Student: The target is the 19 kDa signal recognition particle protein of Methanococcus maripaludis. The site is a helical surface with neighbouring loops, and the binder is an antibody Fv.

Target: MKEIILWPAYIDLKRTKNEGRKVPKEIAIQNPKLKEIASKIKKMGLEYSVENKKSYPKESWEICGYIKVKVDESTSKLQFLKEICINMK

Starting binder: VH: EVQLVQSGAEVKKPGSSVKVSCKASGGIGIKDAFSWVRQAPGQGLEWMGVIIPFFGRANYAQKFQGRVTITADESTSTAYMELSSLRSEDTAVYYCARGIYKDFRPTILYWGQGTLVTVSS VL: NFMLTQPHSVSESPGKTVTISCTRSSGSSGDLSVQWYQQRPGSAPTTVIYEGDKRPSGVPDRFSGSIDSSSNSASLTISGLKTEDEADYYCQSYDSAKRLLVFGGGTKLTVL

A model of the two together, with the target as the first chain:
């Protein structure tokens, strides 16, 4: 098992890749909420923890939180993020 | 109306390969999943594998791992299943099935008409 | 991965109600969600139930699906049985950990 850190900025439609978005615009989520992302991870049956009081490194002035998710060693981070996005739409 | 149209019947010799196509009406969407299921004469449905074309991710039943390749071509809206090293026990009707990838699960909602593959010497 | 067990055959008279079971092998965890497929002789399968209890467009409401968590099983119920319902019925579920579809062995429904 390995750990992935998931920031809402990674999937946020309103951000450029330079601002931290990791997924293509075509599948990105408008105004992604930490709670909604956690709900999808819970439905995947994965172990996770939510950190509510942390700022995303590229936007340290905003407190948005992140999720730590335990996934299989073979899991691609990008494919995992895309999978979350598709299931949030 | 969603329709899946498969390629025609094939007769193959042992040791050869077959590639069956499945054309999806309306194009391939980002949530589409395509499964391949076969049925030998007088037998039940046997799942072979699934592809989620948006991810290019295919998963195969262990029995077929190493012999089956499932692909999709979004530009032609066509899914493919290739089975190599054919044996007589691979004689079956091969179905493609289309569903939605939802709640982290592929579904099956629509079935193709089936493609008979006969493996004989 | 888990297995799905169905009765080999069931029979019932026209107008009556039949229930076909689909039992997941022990040792599996997580929610059981089951698809049901009907296959008439000489025809391709059709989906009659998806996501445990939902009907695709065009499937009569006399077809219903249910889940019994206590017995780790799903059921397909056909009320108002018609001779055209005579077919093979397959249940199918998904192993999310392995990303594999799992099919039951099928049940032959005879309408006498």
């Amino acid at each position: 098992m390995k750990e992935i850190i998931l920031w809402p900025a990674y999937i946020d439609l309103k951000r450029t890749k330079n601002e931290g978005r990791k997924v293509p615009k075509e599948i990105a989520i408008q105004n992604p909420k930490l709670k909604e992302i956690a709900s999808k991870i819970k439905k995947m049956g994965l172990e996770y923890s939510v950190e509510n009081k942390k700022s995303y490194p590229k936007e340290s002035w905003e407190i948005c939180g992140y999720i730590k998710v335990k996934v299989d060693e073979s899991t691609s981070k990008l494919q995992f993020l895309k999978e979350i996005c598709i299931n949030m739409k | 109306e969603v329709q899946l149209v498969q390629s025609g019947a094939e007769v193959k010799k042992p040791g050869s390969s077959v590639k069956v196509s499945c054309k999806a009406s309306g194009g391939i969407g980002i949530k589409d999943a395509f499964s391949w299921v076969r049925q030998a004469p007088g037998q039940g449905l046997e799942w072979m594998g699934v592809i989620i074309p948006f991810f290019g991710r295919a998963n195969y039943a262990q029995k077929f791992q190493g012999r089956v390749t499932i692909t999709a071509d979004e530009s032609t809206s066509t899914a493919y299943m290739e089975l190599s090293s054919l044996r007589s026990e691979d004689t079956a009707v091969y179905y493609c099935a289309r569903g939605i990838y939802k709640d982290f699960r592929p579904t099956i909602l629509y079935w193709g008409q089936g493609t008979l593959v006969t493996v004989s010497s | 991965n888990f297995m799905l067990t169905q009765p080999h055959s069931v029979s019932e008279s026209p107008g009556k109600t039949v229930t076909i079971s689909c039992t997941r092998s022990s040792g599996s965890s997580g929610d059981l969600s089951v698809q049901w497929y009907q296959q008439r002789p000489g025809s391709a399968p059709t989906t009659v139930i998806y996501e445990g209890d939902k009907r695709p467009s065009g499937v009569p409401d006399r077809f219903s699906g249910s889940i019994d968590s206590s017995s780790n099983s799903a059921s397909l119920t056909i009320s108002g049985l018609k001779t055209e319902d005579e077919a093979d019925y397959y249940c199918q579920s998904y192993d999310s950990a392995k990303r594999l579809l799992v099919f039951g062995g099928g049940t032959k429904l005879t309408v006498l």

Tutor: All structures and binding effects here are computed estimates, untested by experiment. Numbering is sequential along each chain. I call binder residues heavy or light; the others belong to the target.

Student: How do heavy Lys102 to Thr and light Ser96 to Val alter recognition?

Tutor: Predicted recognition improves slightly, making this mutant the baseline. Light Val96 brushes Lys43 and Met44, where serine has no steady contact, perhaps adding a little nonpolar packing. Heavy 102 grazes Asn87 either way, and heavy Lys31 loses a hydrogen bond to the Lys89 backbone.

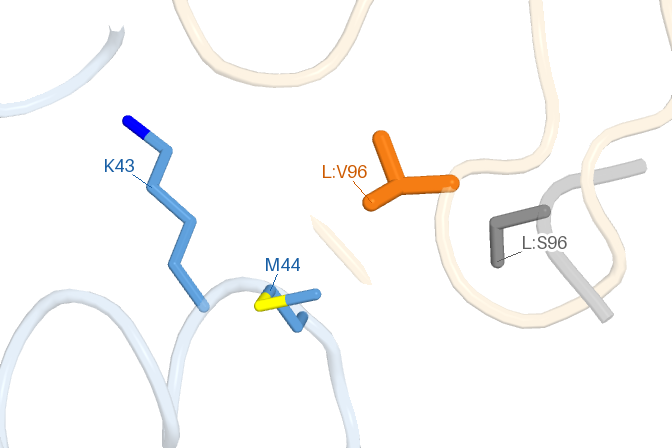
Light Ser96 to Val near Lys43 and Met44, with the old side chain gray, the new orange and target residues blue. Dashes in these pictures mark polar contacts in a single prediction; some don't hold up in repeat predictions, and the text doesn't count them.

Student: Would heavy Phe54 to Lys with heavy Phe55 to Thr bind better or worse?

Tutor: Far better, by prediction, and this becomes the baseline. In CDR-H2, heavy 54 trades packing on Ile27 for a salt bridge with Glu26. Heavy 55 leaves Ile86 but stays against Lys82 and Glu83, adding a hydrogen bond to the latter. Polar partners plausibly suit these two carboxylates, although light Arg99 loses its Glu83 salt bridge.

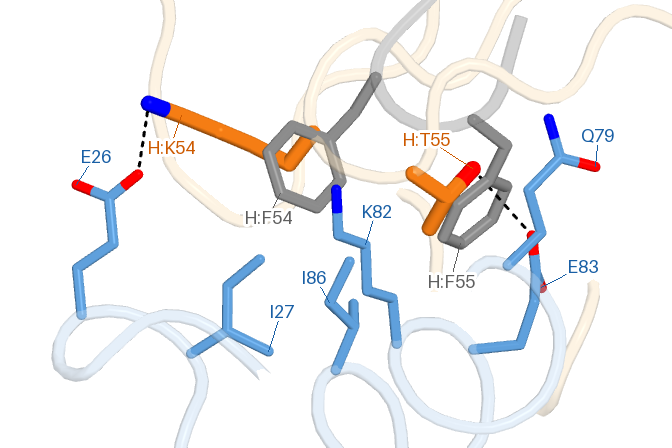
Heavy Phe54 to Lys and Phe55 to Thr near Glu26, Ile27 and Glu83.

Student: Do heavy Lys31 to Arg, Lys54 to Phe and Thr55 to Phe, with light Ala97 to Ile, sacrifice strength?

Tutor: Yes, predicted strength falls. The rings rest against Ile27, Lys82, Glu83 and Ile86, heavy Arg31 bonds to the Ile86 backbone, and light Ile97 reaches Gly45. These gains apparently cannot replace the Glu26 salt bridge and Glu83 hydrogen bond. Heavy Arg105 also approaches the like-charged Lys43.

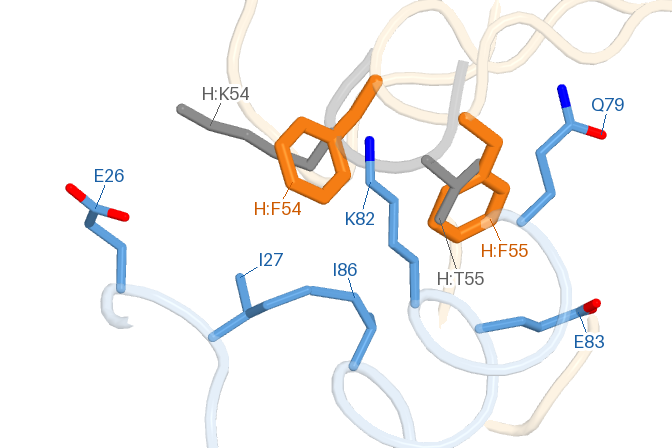
Heavy Lys54 to Phe and Thr55 to Phe near Ile27, Lys82 and Glu83.

Student: What do heavy Thr55 to Leu and Arg57 to Lys do to recognition?

Tutor: Modelled recognition is about unchanged, so the baseline stays. Leucine swaps the Glu83 hydrogen bond for contact with Ile86, and lysine drops arginine's Glu83 salt bridge. Light Arg99 pairs with Glu83 again, which may compensate.

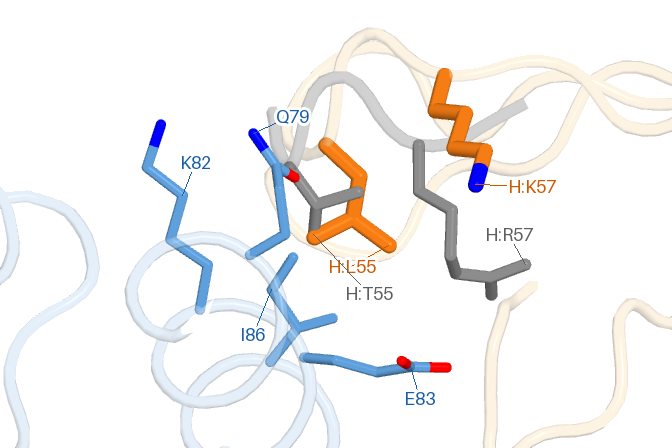
Heavy Thr55 to Leu and Arg57 to Lys near Glu83 and Ile86.

Student: I'm considering ordering heavy Thr55 to Phe with light Ala97 to Ile. Better or worse?

Tutor: Far worse; predicted binding drops sharply. The ring adds Gln79 and Ile86, and light Ile97 meets Gly45, but Glu83 loses both threonine's hydrogen bond and its salt bridge with heavy Arg57. Stripping partners from a covered carboxylate is probably costly.

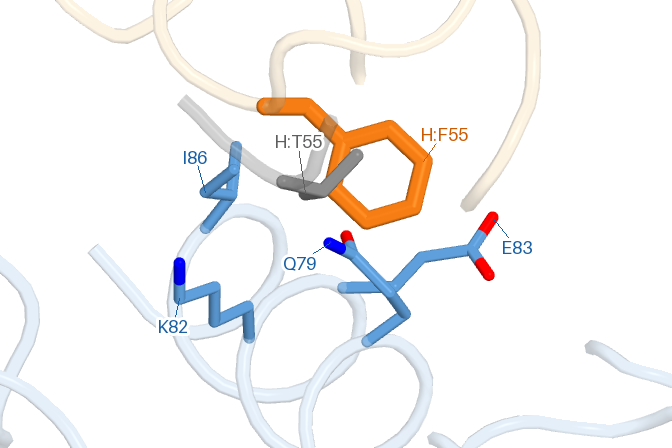
Heavy Thr55 to Phe near Gln79, Lys82, Glu83 and Ile86.

Student: Is strength lost with heavy Lys54 to Phe, Arg57 to Lys and Tyr101 to Phe, plus light Asp53 to Asn?

Tutor: Yes, computed strength declines. Packing replaces the salt bridges from heavy 54 to Glu26 and heavy 57 to Glu83, while heavy Phe101 lacks the hydroxyl that bonds to Glu83. Any of these could matter. Light 53 stays off the target.

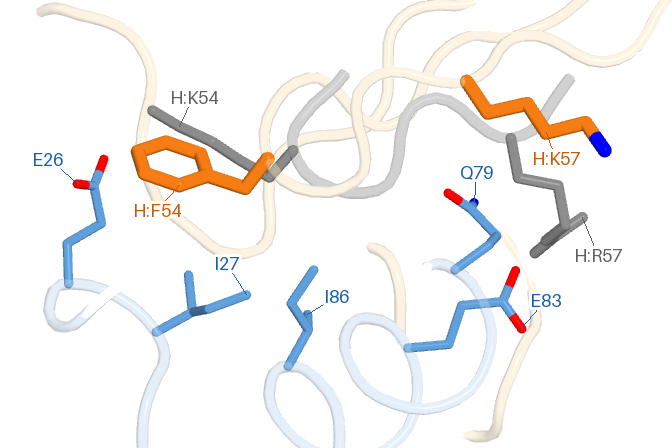
Heavy Lys54 to Phe and Arg57 to Lys near Glu26, Gln79 and Glu83.

Student: How does recognition respond to heavy Thr55 to Phe and Arg57 to Thr?

Tutor: It is predicted to worsen. Heavy Phe55 packs more broadly and heavy Thr57 bonds to Gln79, but Glu83 loses its polar links to heavy 55, 57 and 101. Heavy Lys54 also gives up its Glu26 salt bridge.

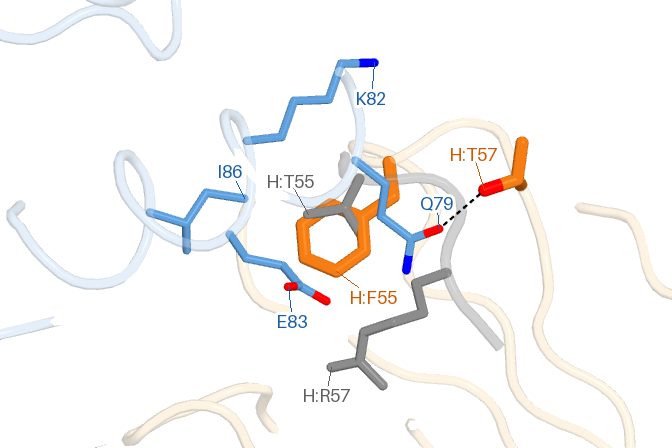
Heavy Thr55 to Phe and Arg57 to Thr near Gln79, Lys82 and Glu83.

Student: Is heavy Lys54 to Phe with Tyr101 to Phe a better or worse one to order?

Tutor: Probably worse, though the prediction is uncertain. Heavy Phe54 lies against Glu26 and Ile27, and heavy Phe101 against Glu83 and Ile86. Neither ring can supply the salt bridge or hydrogen bond it replaces.

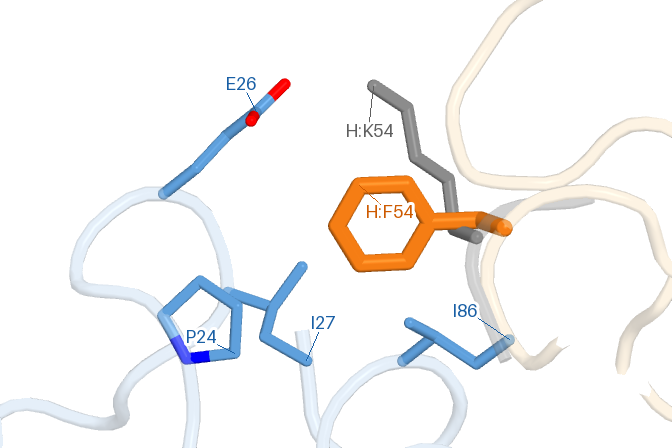
Heavy Lys54 to Phe near Pro24, Glu26 and Ile27.

Student: Do heavy Ile30 to Lys and Ile52 to Tyr cost strength?

Tutor: Yes, the predicted loss is large. In the baseline, heavy Ile30 nestles against Glu26, Ile27 and Lys89, and heavy Ile52 skims Glu83. The mutant cannot be placed reliably, so charge repulsion or crowding is only a guess.

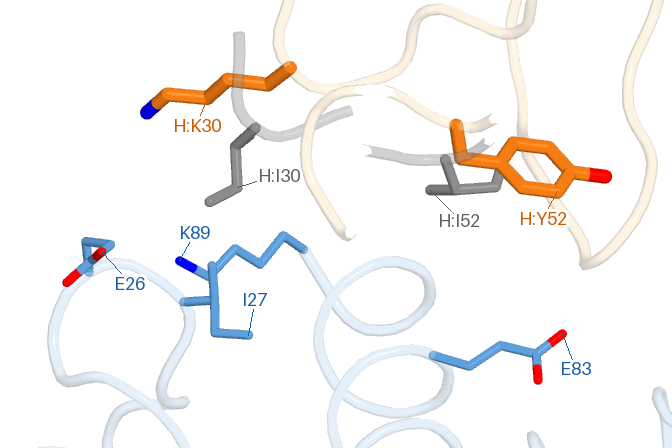
Heavy Ile30 to Lys and Ile52 to Tyr with Ile27, Glu83 and Lys89.

Student: How do heavy Tyr101 to Lys and Thr102 to His affect recognition?

Tutor: Modelled recognition is far worse, with no dependable bound arrangement. Lysine might seem a natural partner for Glu83, but tyrosine offers it both ring packing and a hydrogen bond, which a flexible chain may not reproduce.

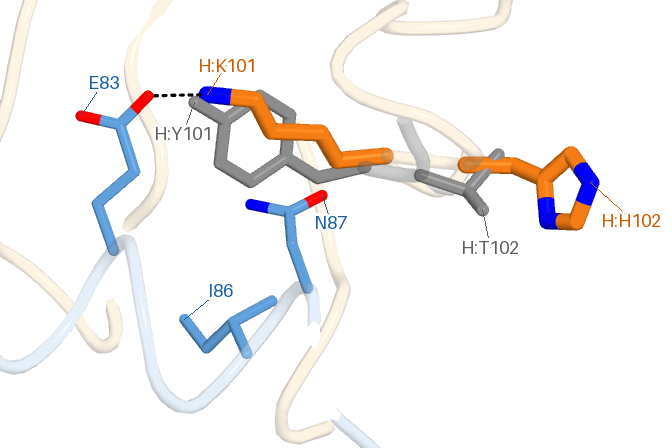
Heavy Tyr101 to Lys and Thr102 to His with Glu83, Ile86 and Asn87.

Student: Suppose I order heavy Lys54 to Leu, Thr55 to Leu, Arg57 to Tyr and Thr102 to Asn. Better or worse?

Tutor: Worse; expected binding drops. The leucines pick up Ile27 and Ile86 and the tyrosine meets Gln79, at the price of both CDR-H2 salt bridges and threonine's bond to Glu83. Heavy 102 still hardly reaches Asn87.

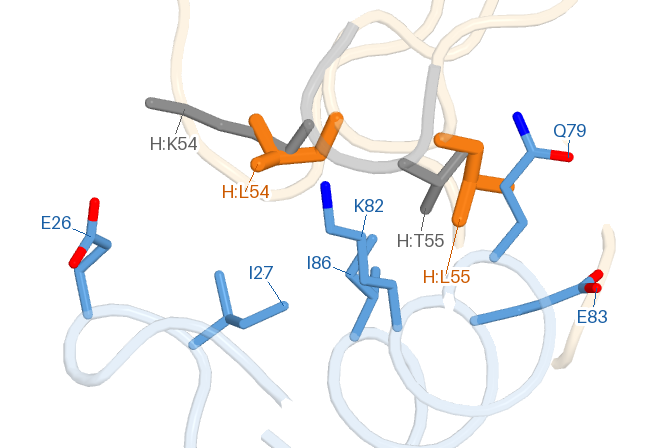
Heavy Lys54 to Leu and Thr55 to Leu near Ile27, Glu83 and Ile86.

Student: Do heavy Ile30 to Val and Arg57 to His give up strength?

Tutor: Yes, in the prediction. The shorter valine keeps Lys89 but loses Glu26 and Ile27. Histidine merely grazes Gln79, where arginine pairs with Glu83, and the return of light Arg99 to Glu83 seems insufficient.

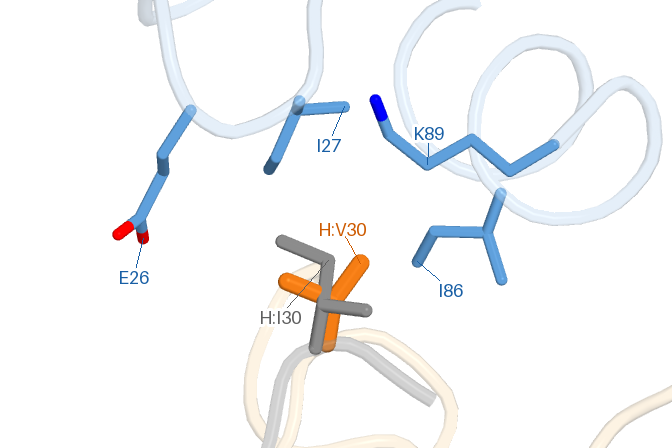
Heavy Ile30 to Val near Glu26, Ile27 and Lys89.

Student: What happens to recognition with just heavy Arg57 to Lys and Tyr101 to Phe?

Tutor: It worsens in the model. Lysine shifts from Glu83 to Gln79, and phenylalanine covers Glu83 without bonding to it. Heavy Lys54 loses its Glu26 salt bridge too, so the cost may be spread across both acids.

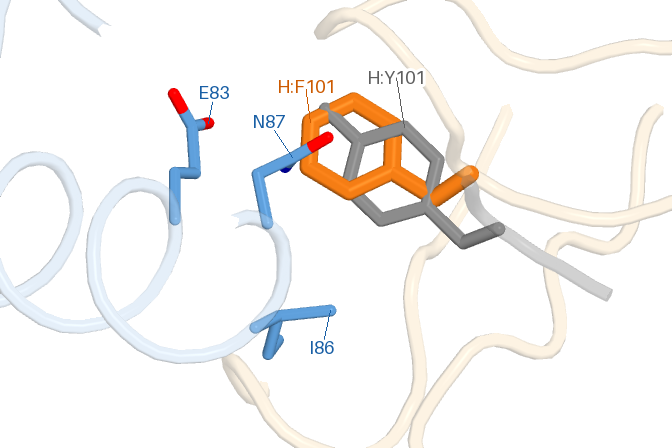
Heavy Tyr101 to Phe near Glu83, Ile86 and Asn87.

Student: Would heavy Ile30 to Tyr, Ile52 to Tyr, Thr102 to Ala and Asp103 to Tyr bind better or worse?

Tutor: Far worse, as predicted, and no trustworthy complex emerges. The added rings might disturb heavy Ile30's packing site or heavy Asp103's backbone bond to Asn87, but the contacts cannot settle it.

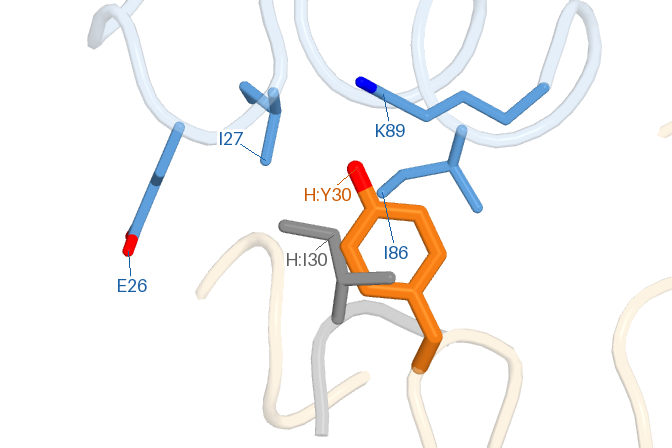
Heavy Ile30 to Tyr with Glu26, Ile27 and Lys89.

Student: Do heavy Lys54 to Phe, Thr55 to Phe and Arg57 to Thr, with light Ala97 to Ile, sacrifice strength?

Tutor: No, predicted strength improves, giving a new baseline. Heavy Phe54 leaves Glu26 to pack against Pro24, Ile27 and Lys82, with a backbone hydrogen bond to Lys82. Heavy Phe55 covers Gln79, Lys82 and Glu83, and heavy Thr57 bonds to Gln79. Glu83 loses its heavy-chain polar partners but pairs with light Arg99, which also bonds to Thr75. Light Ile97 reaches the nonpolar Leu46.

Each substitution has appeared in a poorer mutant, so the benefit seems to depend on the combination. Perhaps removing heavy Arg57 lets both rings and the light chain settle together.

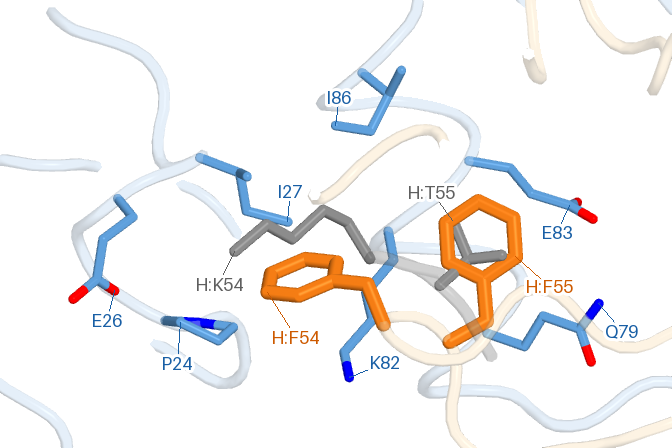
Heavy Lys54 to Phe and Thr55 to Phe near Pro24, Ile27, Gln79 and Lys82.

Student: How do heavy Thr57 to Lys and Asp103 to Asn alter recognition?

Tutor: Predicted recognition is about the same, and the baseline holds. Heavy 57 exchanges its Gln79 hydrogen bond for packing. Heavy 103 holds Asn87 through its backbone, which may explain why its charge can go.

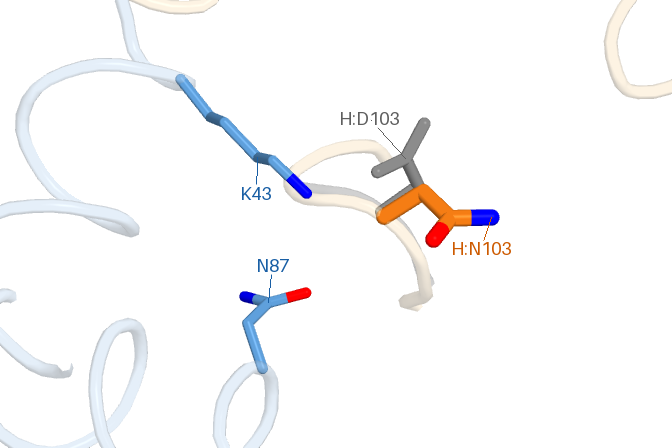
Heavy Asp103 to Asn near Lys43 and Asn87.

Student: I'm weighing heavy Gly29 to Ser, Phe55 to Leu and Thr57 to Lys, with light Ile97 to Leu. Better or worse?

Tutor: Worse; computed binding drops. Heavy 55 trades Gln79 for Ile86, heavy 57 loses its hydrogen bond, and heavy Phe54 lets go of Lys82. Light Leu97 retains Leu46, and heavy 29 makes no steady contact. Since the previous mutant tolerates heavy Lys57, losing the ring is a plausible cause, though it isn't isolated.

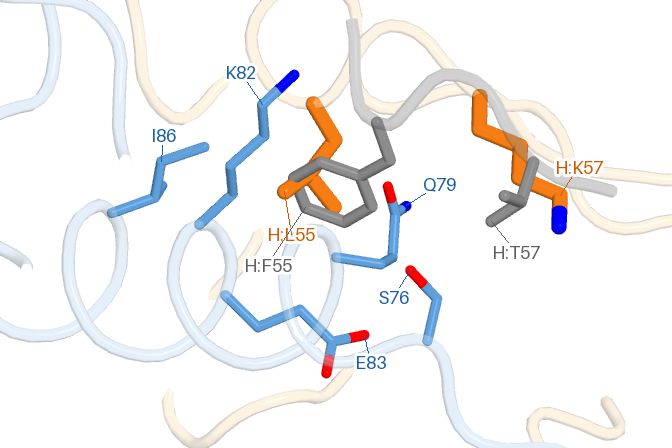
Heavy Phe55 to Leu and Thr57 to Lys near Gln79, Lys82 and Ile86.

Student: Is strength sacrificed by heavy Lys31 to Arg and light Asp31 to Lys?

Tutor: No, it is predicted to improve, and both enter the baseline. Heavy Arg31 keeps lysine's packing on Ile86 and adds a hydrogen bond to that residue's backbone, while heavy Tyr101 gains one to Asn87. Light 31 has no steady contact either way, so any contribution is presumably indirect.

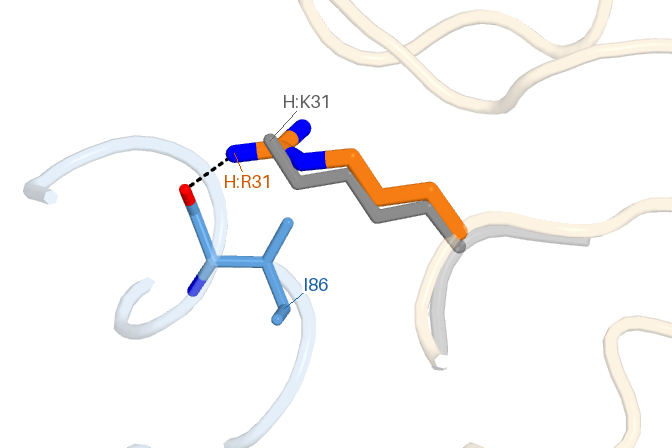
Heavy Lys31 to Arg near Ile86.

Student: How does recognition change with heavy Tyr101 to Arg and Phe104 to Trp, plus light Ile97 to Tyr and Arg99 to Thr?

Tutor: Predicted recognition is far worse, leaving the baseline in place. The replaced residues supply packing on Ile86, Met44 and Leu46, plus the Glu83 salt bridge. Without a reliable structure, the blame cannot be divided.

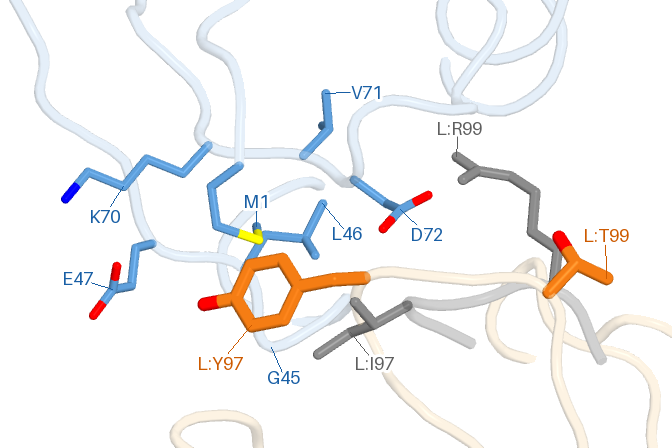
Light Ile97 to Tyr and Arg99 to Thr with Gly45, Leu46 and Asp72.

Student: Which design comes out best overall?

Tutor: The current baseline, predicted to bind far better than the start. It carries heavy Lys31 to Arg, Arg57 to Thr and Lys102 to Thr, with light Asp31 to Lys, Ser96 to Val and Ala97 to Ile.

Final binder: VH: EVQLVQSGAEVKKPGSSVKVSCKASGGIGIRDAFSWVRQAPGQGLEWMGVIIPFFGTANYAQKFQGRVTITADESTSTAYMELSSLRSEDTAVYYCARGIYTDFRPTILYWGQGTLVTVSS VL: NFMLTQPHSVSESPGKTVTISCTRSSGSSGKLSVQWYQQRPGSAPTTVIYEGDKRPSGVPDRFSGSIDSSSNSASLTISGLKTEDEADYYCQSYDVIKRLLVFGGGTKLTVL

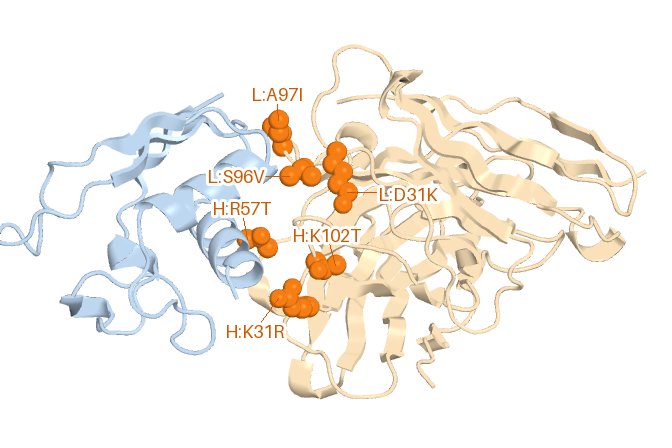
The final complex, with the target pale blue, the binder pale orange and side chains that differ from the start as orange spheres.

Student: So what does this target want from a binder?

Tutor: The predictions favour aromatic packing edged with polar partners. Heavy Phe54 covers Pro24 and Ile27, heavy Phe55 covers Gln79, Lys82 and Glu83, and heavy Phe104 lies against Lys40, Lys43 and Met44. Heavy Ile30 and Arg31 meet Ile86, while Asn87 bonds to heavy Tyr101 and the backbone of heavy 103 and 104. Nonpolar light Val96 and Ile97 suit Met44 and Leu46, and positive light Lys98 and Arg99 pair with Asp72 and Glu83.

They also favour choosing heavy 54, 55 and 57 together: either lysine, threonine and arginine facing the acids or, better, two phenylalanines and threonine alongside light Ile97. They disfavour most partial swaps between those sets, and mutants that replace heavy Tyr101 or Ile30 or put tyrosine at heavy 52, although those substitutions always come with others.